# Substitutions in an antibody against a bacterial phosphatase domain

A tryptophan, set beside an aspartate in a short helix, marks this site on a phosphotyrosine protein phosphatase I domain-containing protein from Rhodobacterales. Every structure and binding outcome here is computed, not measured.

Target: MRVLFICSSNLIRSPTAERHFANHPGIETLSAGIGADALRPLTAELIDWADLILTMEEGYADHVRERFADALGDTPMASLDVPDKFRRDAPELIALLEQQCAGWISGTGQQVR

Starting antibody Fv: VH: QVQLVQSGAEVKKPGSSVKVSCKASGGIFSSDDISWVRQAPGQGLEWMGWINARKGKINYAQKFQGRVIITADESSNTAYMELNSLKSEDTAVYYCAKGAKVLTLGPRASRTYFMDIWGQGTMVTVSS VL: DIVLTQTPLSLPVSLGDQASISCRSSQSLVDSNGVNHLHWYLQKPGQSPKLLIYKASTRGSGVPDRFSGSGSGTDFTLKISRVEAEDLGVYFCSQSFNRNSFTFGAGTKLELK

Co-folded model of the target and the binder:
Amino acid sequence: MRVLFICSSNLIRSPTAERHFANHPGIETLSAGIGADALRPLTAELIDWADLILTMEEGYADHVRERFADALGDTPMASLDVPDKFRRDAPELIALLEQQCAGWISGTGQQVR
Amino acid sequence: QVQLVQSGAEVKKPGSSVKVSCKASGGIFSSDDISWVRQAPGQGLEWMGWINARKGKINYAQKFQGRVIITADESSNTAYMELNSLKSEDTAVYYCAKGAKVLTLGPRASRTYFMDIWGQGTMVTVSS
Amino acid sequence: DIVLTQTPLSLPVSLGDQASISCRSSQSLVDSNGVNHLHWYLQKPGQSPKLLIYKASTRGSGVPDRFSGSGSGTDFTLKISRVEAEDLGVYFCSQSFNRNSFTFGAGTKLELK
């Protein structure tokens, strides 16, 4: 299962999620950002690659629906509600990501919803 | 480990329709593109279209637009190809194939598609 | 539609020979990242096609290293360093540069002299 994590700058939240969930069996992960200064800019190619899209905030999901509707199609997408207040790889960020992803990603790397 | 198993051979009359099934076993069907490709006797390969059930996307080759209907049923892991208004030149082996998506990261992401797993083929003979 | 022209259409060989098959495209198949959207399939007698090479030069899973692909843009070559009996069949090149119109070469039949 291919999971794309999206935040604004692709510096902290989405790379932490990408790295953490890459260890789950049966999961491939990438991350991207929607901001002008994003390290990996979101593209239609990344959206098309994904089987599941998880955004850190609802505003990022709205951006994907607005700017990438054709590439998105019916691809499952949800917001994790993970605020921009952590450092990269912080244990509290990882714990929150696991909590918020539990309804979407199982411990075995399968999509739940 | 994924296998694609197709429905059996069919003999059809001109003007009729055929519906070929393609059942995936041992994998998640809905997250992959399923293509349909045909091969007339002694001829090359001709792509007909693809479907991605998870993304809700379908694309038909221009030659078959209006004659082919490609569908999928996620609950049974089965894709279908229906070809209408059959003619003798539609006599062929019809394959389903699972597409692979390969993403190459660089200055911009590139994606490519190829068919990595093929069904056994379904012979459709159109004769009067 | 992108036309792929294979030469030769028939290639008689003895076991142990080198073999070389050409595929020429009517349009460039290399994208702006340098990726060539050209693939090779082998169809053995009485069997379905099987993936051999993708992205012009990357071997598929389980494909022996005697198979190599090369080329870029419009001109591509498949080479077999030492032909074995299991290599006999029809070789097809295919392009996925245009996802709305996948096309195949006419095939090259590799057969014993």

Antibody residues are labelled VH or VL and numbered sequentially along each chain; unlabelled residues are the target's. Each step is compared with the baseline, the best design so far.

## Step 1: VH G56D

Q: What does aspartate at this CDR-H2 position do?

A: Predicted affinity decreases. VH Gly56 only grazes Asp74, and the variant cannot be placed reliably, so contacts offer no explanation.

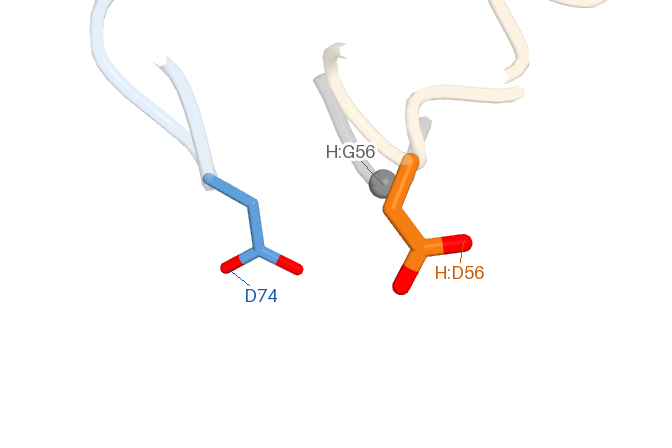
VH G56D near Asp74, with the old side chain gray, the new one orange and target residues blue. Throughout, dashed lines are the polar contacts of just the one model drawn; the text goes by what most predictions agree on, which may be fewer bonds.

## Step 2: VH K57W and K101D

Q: What if a CDR-H2 lysine becomes tryptophan and a CDR-H3 lysine becomes aspartate?

A: The pair is predicted to impair binding. VH Lys57 hydrogen-bonds to the Asp70 and Ala71 backbone, and VH Lys101 to that of Asp48. The variant's pose is uncertain, though losing positive charge may suit this acidic surface poorly.

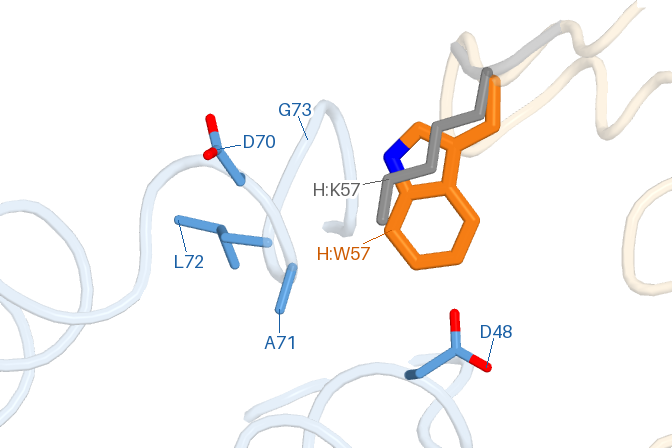
VH K57W, laid onto the earlier design's pose, near Asp48, Asp70 and Ala71.

## Step 3: VH R111M

Q: How does methionine compare with arginine in CDR-H3?

A: Predicted affinity increases greatly, and this becomes the baseline. VH Arg111 lies against Glu45 and forms a salt bridge with Asp48; methionine instead rests on Trp49. A flexible nonpolar chain against the indole ring seems worth more than that charge pair, even as VH Lys57 loses its backbone hydrogen bonds.

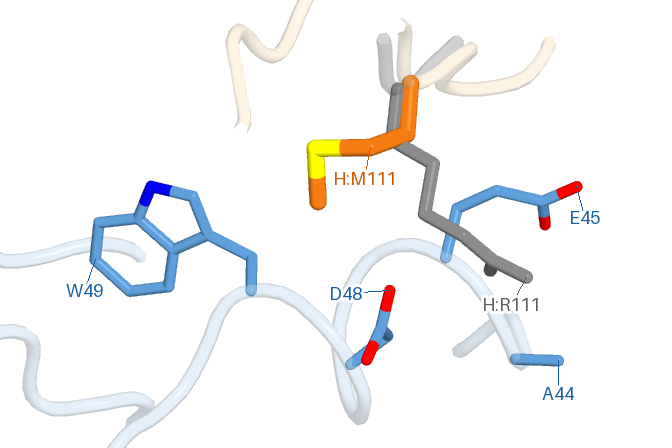
VH R111M with Glu45, Asp48 and Trp49.

## Step 4: VH K55R and L105F

Q: What follows from arginine in CDR-H2 with phenylalanine in CDR-H3?

A: Binding is predicted to weaken sharply. VH Lys55 hydrogen-bonds to Thr75 and the backbone of Ile47, Asp48 and Ala50, while VH Leu105 contacts Leu30 and Arg40. Either larger replacement might fit badly, but no dependable pose emerges.

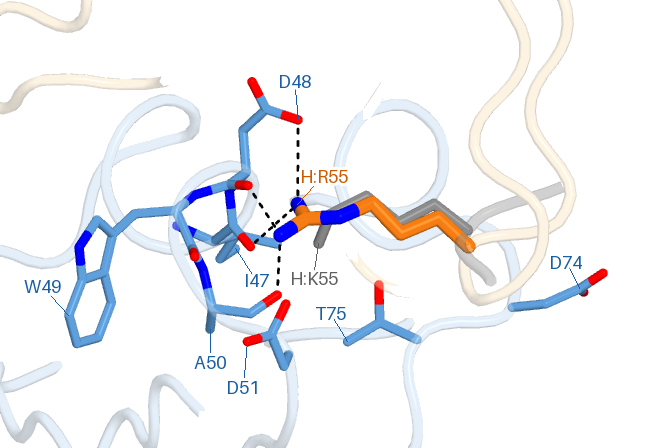
VH K55R with Ile47, Asp48, Ala50 and Thr75.

## Step 5: VH G56D and K57R

Q: How do aspartate and arginine fare side by side in CDR-H2?

A: They are predicted to be tolerated, and the baseline stays. Both original residues only brush the target. VH Asp56 presses against Asp74 despite their like charges, while VH Arg57 gains an Asp48 salt bridge, a hydrogen bond to the Asp70 backbone and contact with Ala71. The cost of aspartate in step 1 apparently depends on context.

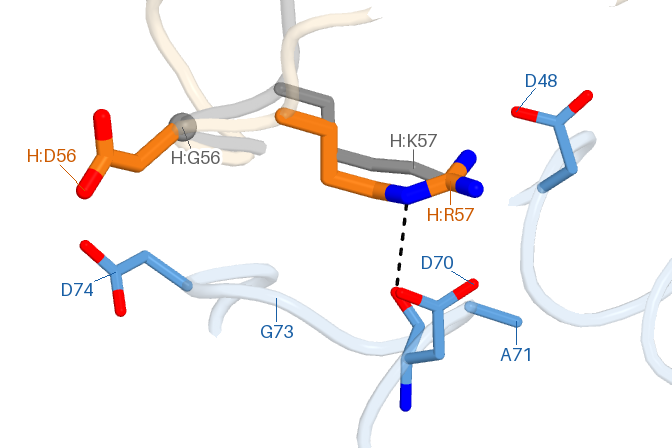
VH G56D and K57R with Asp48, Asp70, Ala71 and Asp74.

## Step 6: VH M111G

Q: What happens when this CDR-H3 side chain is removed?

A: The substitution is predicted to be damaging. Glycine loses the Trp49 contact and scarcely reaches Glu45. This suggests that methionine contributes through its own packing, beyond merely displacing arginine.

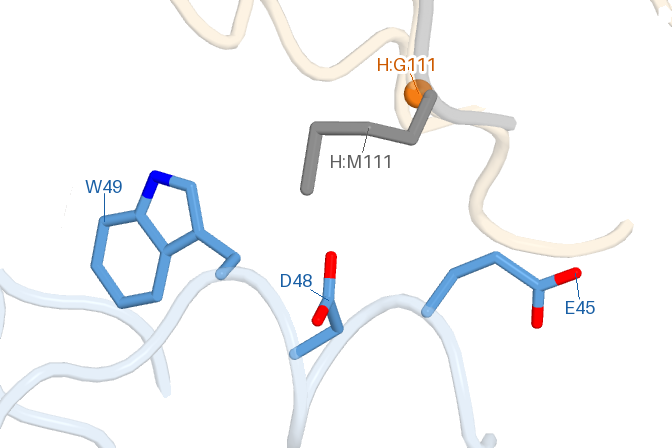
VH M111G with Glu45, Asp48 and Trp49.

## Step 7: VH K57R

Q: What does this CDR-H2 arginine do alone?

A: Predicted affinity is essentially unchanged, so the baseline stands. Arginine again engages Asp48, Asp70 and Ala71, but VH Arg108 loses its Glu45 salt bridge and VH Lys101 its backbone hydrogen bond to Arg2, perhaps cancelling the gain. The match with step 5 implies that VH Asp56 matters little there.

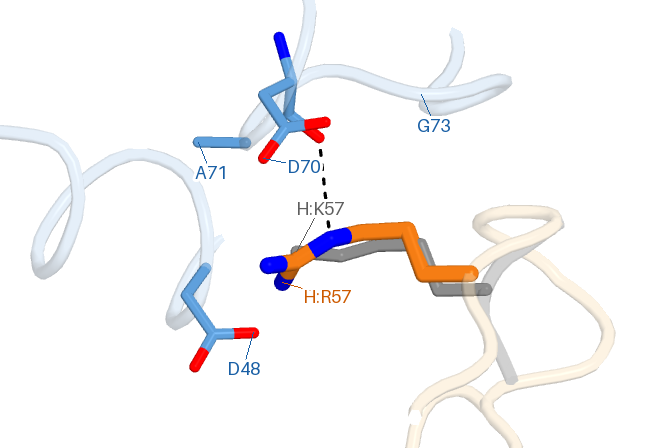
VH K57R with Asp48, Asp70 and Ala71.

## Step 8: VH K101R and L105E

Q: How does CDR-H3 fare with arginine and glutamate?

A: Predicted affinity decreases steeply. VH Arg101 trades lysine's Asp48 salt bridge for one with Asp51 and sits near the like-charged Arg2. VH Glu105 pairs with Arg40 but gives up leucine's packing on Leu30. Repulsion, lost nonpolar contact or both could be responsible.

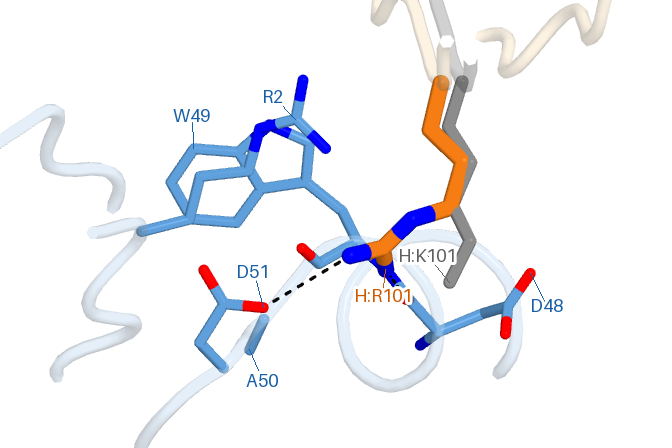
VH K101R with Arg2, Asp48 and Asp51.

## Step 9: VH A109K

Q: What does lysine do in place of this CDR-H3 alanine?

A: It is predicted to impair binding severely. VH Ala109 nestles against Leu46, whereas lysine lies against Arg40. A long cationic chain probably suits neither the small nonpolar spot nor its positive neighbor.

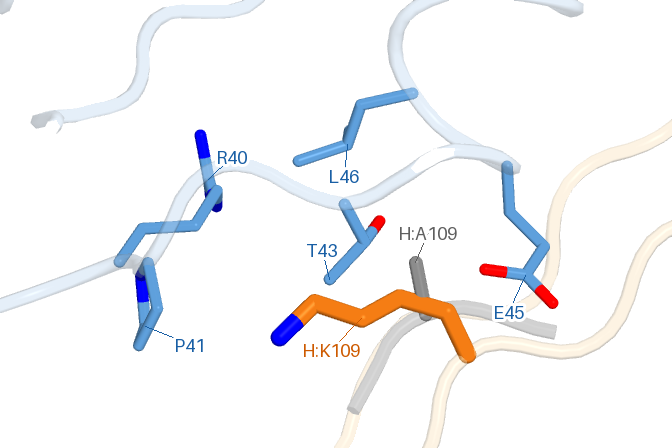
VH A109K with Arg40 and Leu46.

## Step 10: VH R54K

Q: How does lysine compare with arginine at this CDR-H2 position?

A: The exchange is predicted to be tolerated, but is not adopted. VH Arg54 hydrogen-bonds to Gln111 and the Asp51 backbone and leans on Asp51 and Pro76; lysine merely skims Asp74. Either those contacts add little, or new bonds from VH Lys57 to Asp48 and Ala71 compensate.

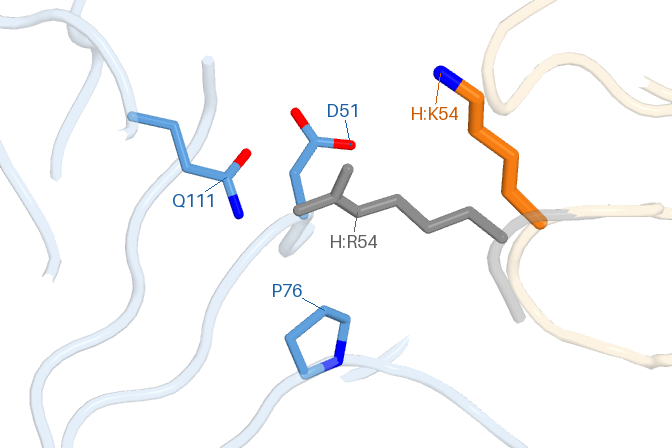
VH R54K with Asp51, Pro76 and Gln111.

## Step 11: VH G56F and L103M

Q: What comes of phenylalanine in CDR-H2 with methionine in CDR-H3?

A: Together they are predicted to weaken binding. VH Phe56 settles on Asp74, and VH Met103 extends leucine's Trp49 contact to Leu30 and Leu46. However, VH Lys55 stops packing against Asp48. The added bulk may disturb the fit, though neither substitution can be singled out.

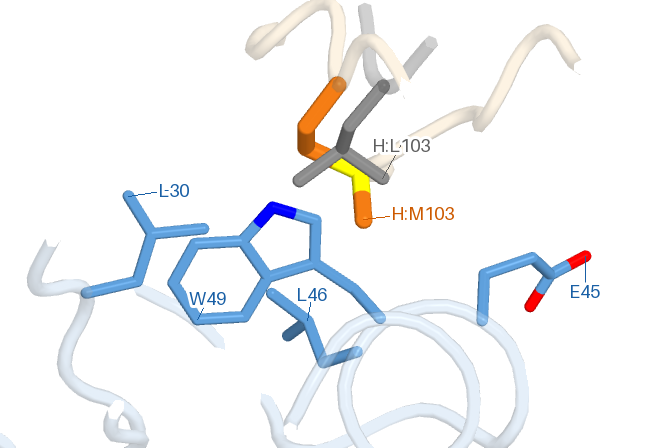
VH L103M with Leu30, Leu46 and Trp49.

## Step 12: VH K55S

Q: What if this CDR-H2 lysine is shortened to serine?

A: A large decrease in affinity is predicted. The backbone hydrogen bond with Asp74 survives, but the bonds to Ile47, Asp48, Ala50 and Thr75 vanish. Lysine's length and ammonium tip appear necessary to reach this cluster of oxygens at the helix end.

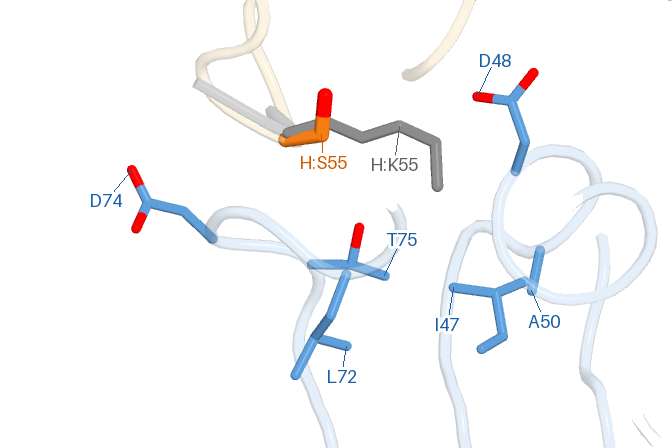
VH K55S with Ile47, Asp48, Ala50, Asp74 and Thr75.

## Step 13: VH K55Y and A109H

Q: How do tyrosine in CDR-H2 and histidine in CDR-H3 fare together?

A: They are predicted to be highly damaging. Rings replace both the hydrogen-bonding VH Lys55 and the small VH Ala109 beside Leu46. Either could be at fault, and the modelled complex is too uncertain to reveal new contacts.

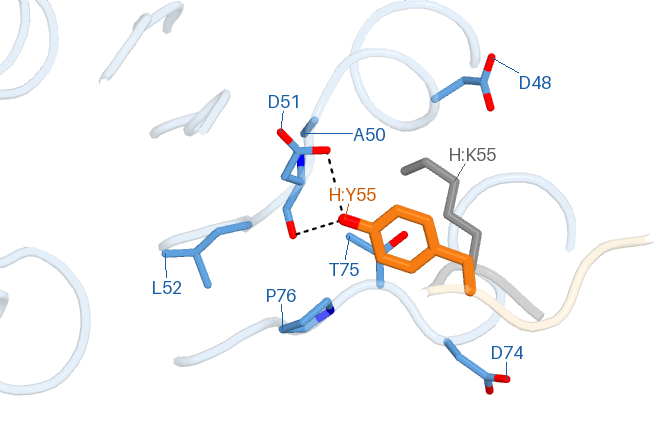
VH K55Y with Asp48, Ala50, Asp74 and Thr75.

## Step 14: VH K55N and R108K

Q: What results from asparagine in CDR-H2 with lysine in CDR-H3?

A: Predicted affinity decreases. Like serine, VH Asn55 retains only the backbone bond with Asp74. VH Lys108 finds no lasting partner, whereas arginine touches Thr43 and pairs with Glu45. Step 12 makes the loss of VH Lys55 a likely contributor.

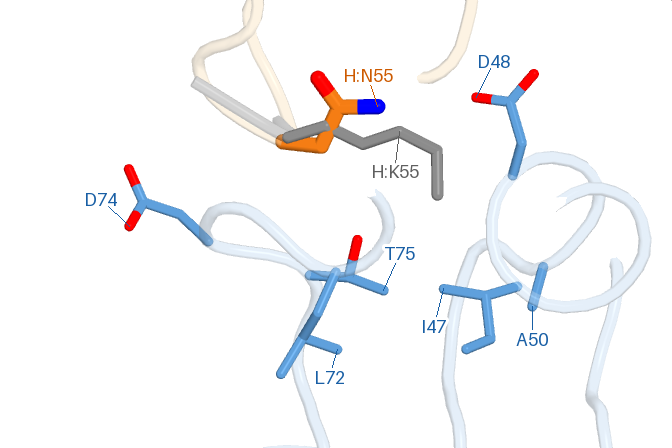
VH K55N with Ile47, Asp48, Ala50, Asp74 and Thr75.

## Step 15: VH R54Y and K57R

Q: What do tyrosine and arginine do together in CDR-H2?

A: They are predicted to improve binding, and both enter the baseline. VH Tyr54 preserves the Asp51 backbone bond and the packing on Asp51 and Pro76, dropping the Gln111 bond. VH Arg57 repeats its step 7 contacts. Since it is neutral alone, the gain points to tyrosine or the combination; a flat ring may sit better on proline.

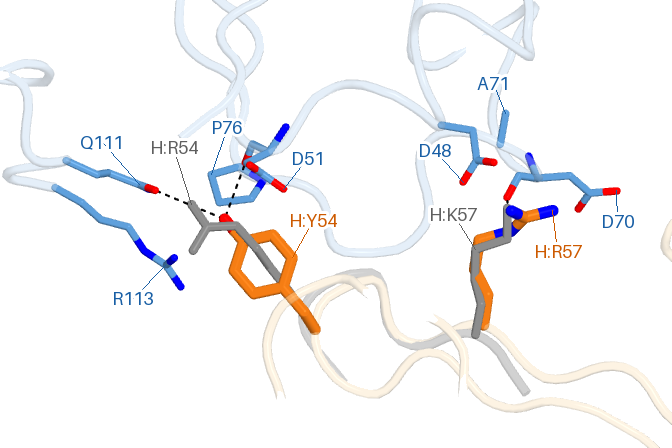
VH R54Y and K57R with Asp48, Asp51, Asp70, Ala71 and Pro76.

## Step 16: VH S31K and S110T

Q: What follows from lysine in CDR-H1 with threonine in CDR-H3?

A: The pair is predicted to be advantageous and joins the baseline. VH Lys31 packs against Asp51 where serine makes a hydrogen bond. VH Thr110, like the serine it replaces, hardly meets Glu45, though VH Leu103 now contacts that residue. Positive charge near Asp51 may help, but the two effects cannot be separated.

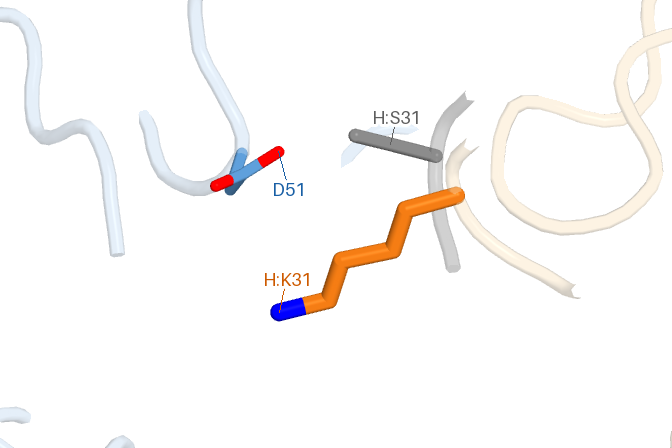
VH S31K beside Asp51.

## The resulting design

The best design carries VH S31K, R54Y, K57R, S110T and R111M. Its predicted affinity is far above that of the start, and its interface is modelled with confidence.

Final antibody Fv: VH: QVQLVQSGAEVKKPGSSVKVSCKASGGIFSKDDISWVRQAPGQGLEWMGWINAYKGRINYAQKFQGRVIITADESSNTAYMELNSLKSEDTAVYYCAKGAKVLTLGPRATMTYFMDIWGQGTMVTVSS VL: DIVLTQTPLSLPVSLGDQASISCRSSQSLVDSNGVNHLHWYLQKPGQSPKLLIYKASTRGSGVPDRFSGSGSGTDFTLKISRVEAEDLGVYFCSQSFNRNSFTFGAGTKLELK

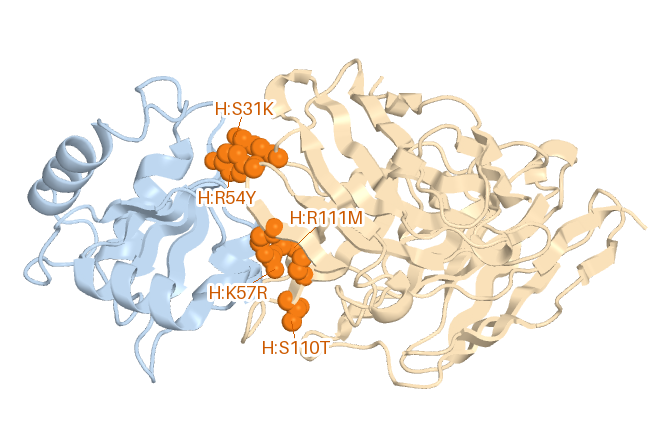
The whole final complex, with the target pale blue, the binder pale orange and side chains that differ from the start as orange spheres.

## What this target wants

The predictions favor nonpolar contact around Trp49, Leu46 and Leu30. Methionine at VH 111 and alanine at VH 109 have the clearest support. The leucines at VH 103 and 105 complete this patch, though they are only ever replaced in paired substitutions.

On the polar side, the predictions favor lysine at VH 55, reaching Thr75 and the backbone at the helix end. Asp48 is met by salt bridges from VH Arg57, VH Lys101 and VL Arg99, and by a hydrogen bond from VH Tyr113. Near Asp51 and Pro76, VH Tyr54 and VH Lys31 are favored, each in combination with another substitution.

Avoid replacing VH Lys55, placing lysine at VH 109, or using arginine or glycine at VH 111. Extra salt bridges do not by themselves raise predicted affinity, and they appear a poor trade for nonpolar packing.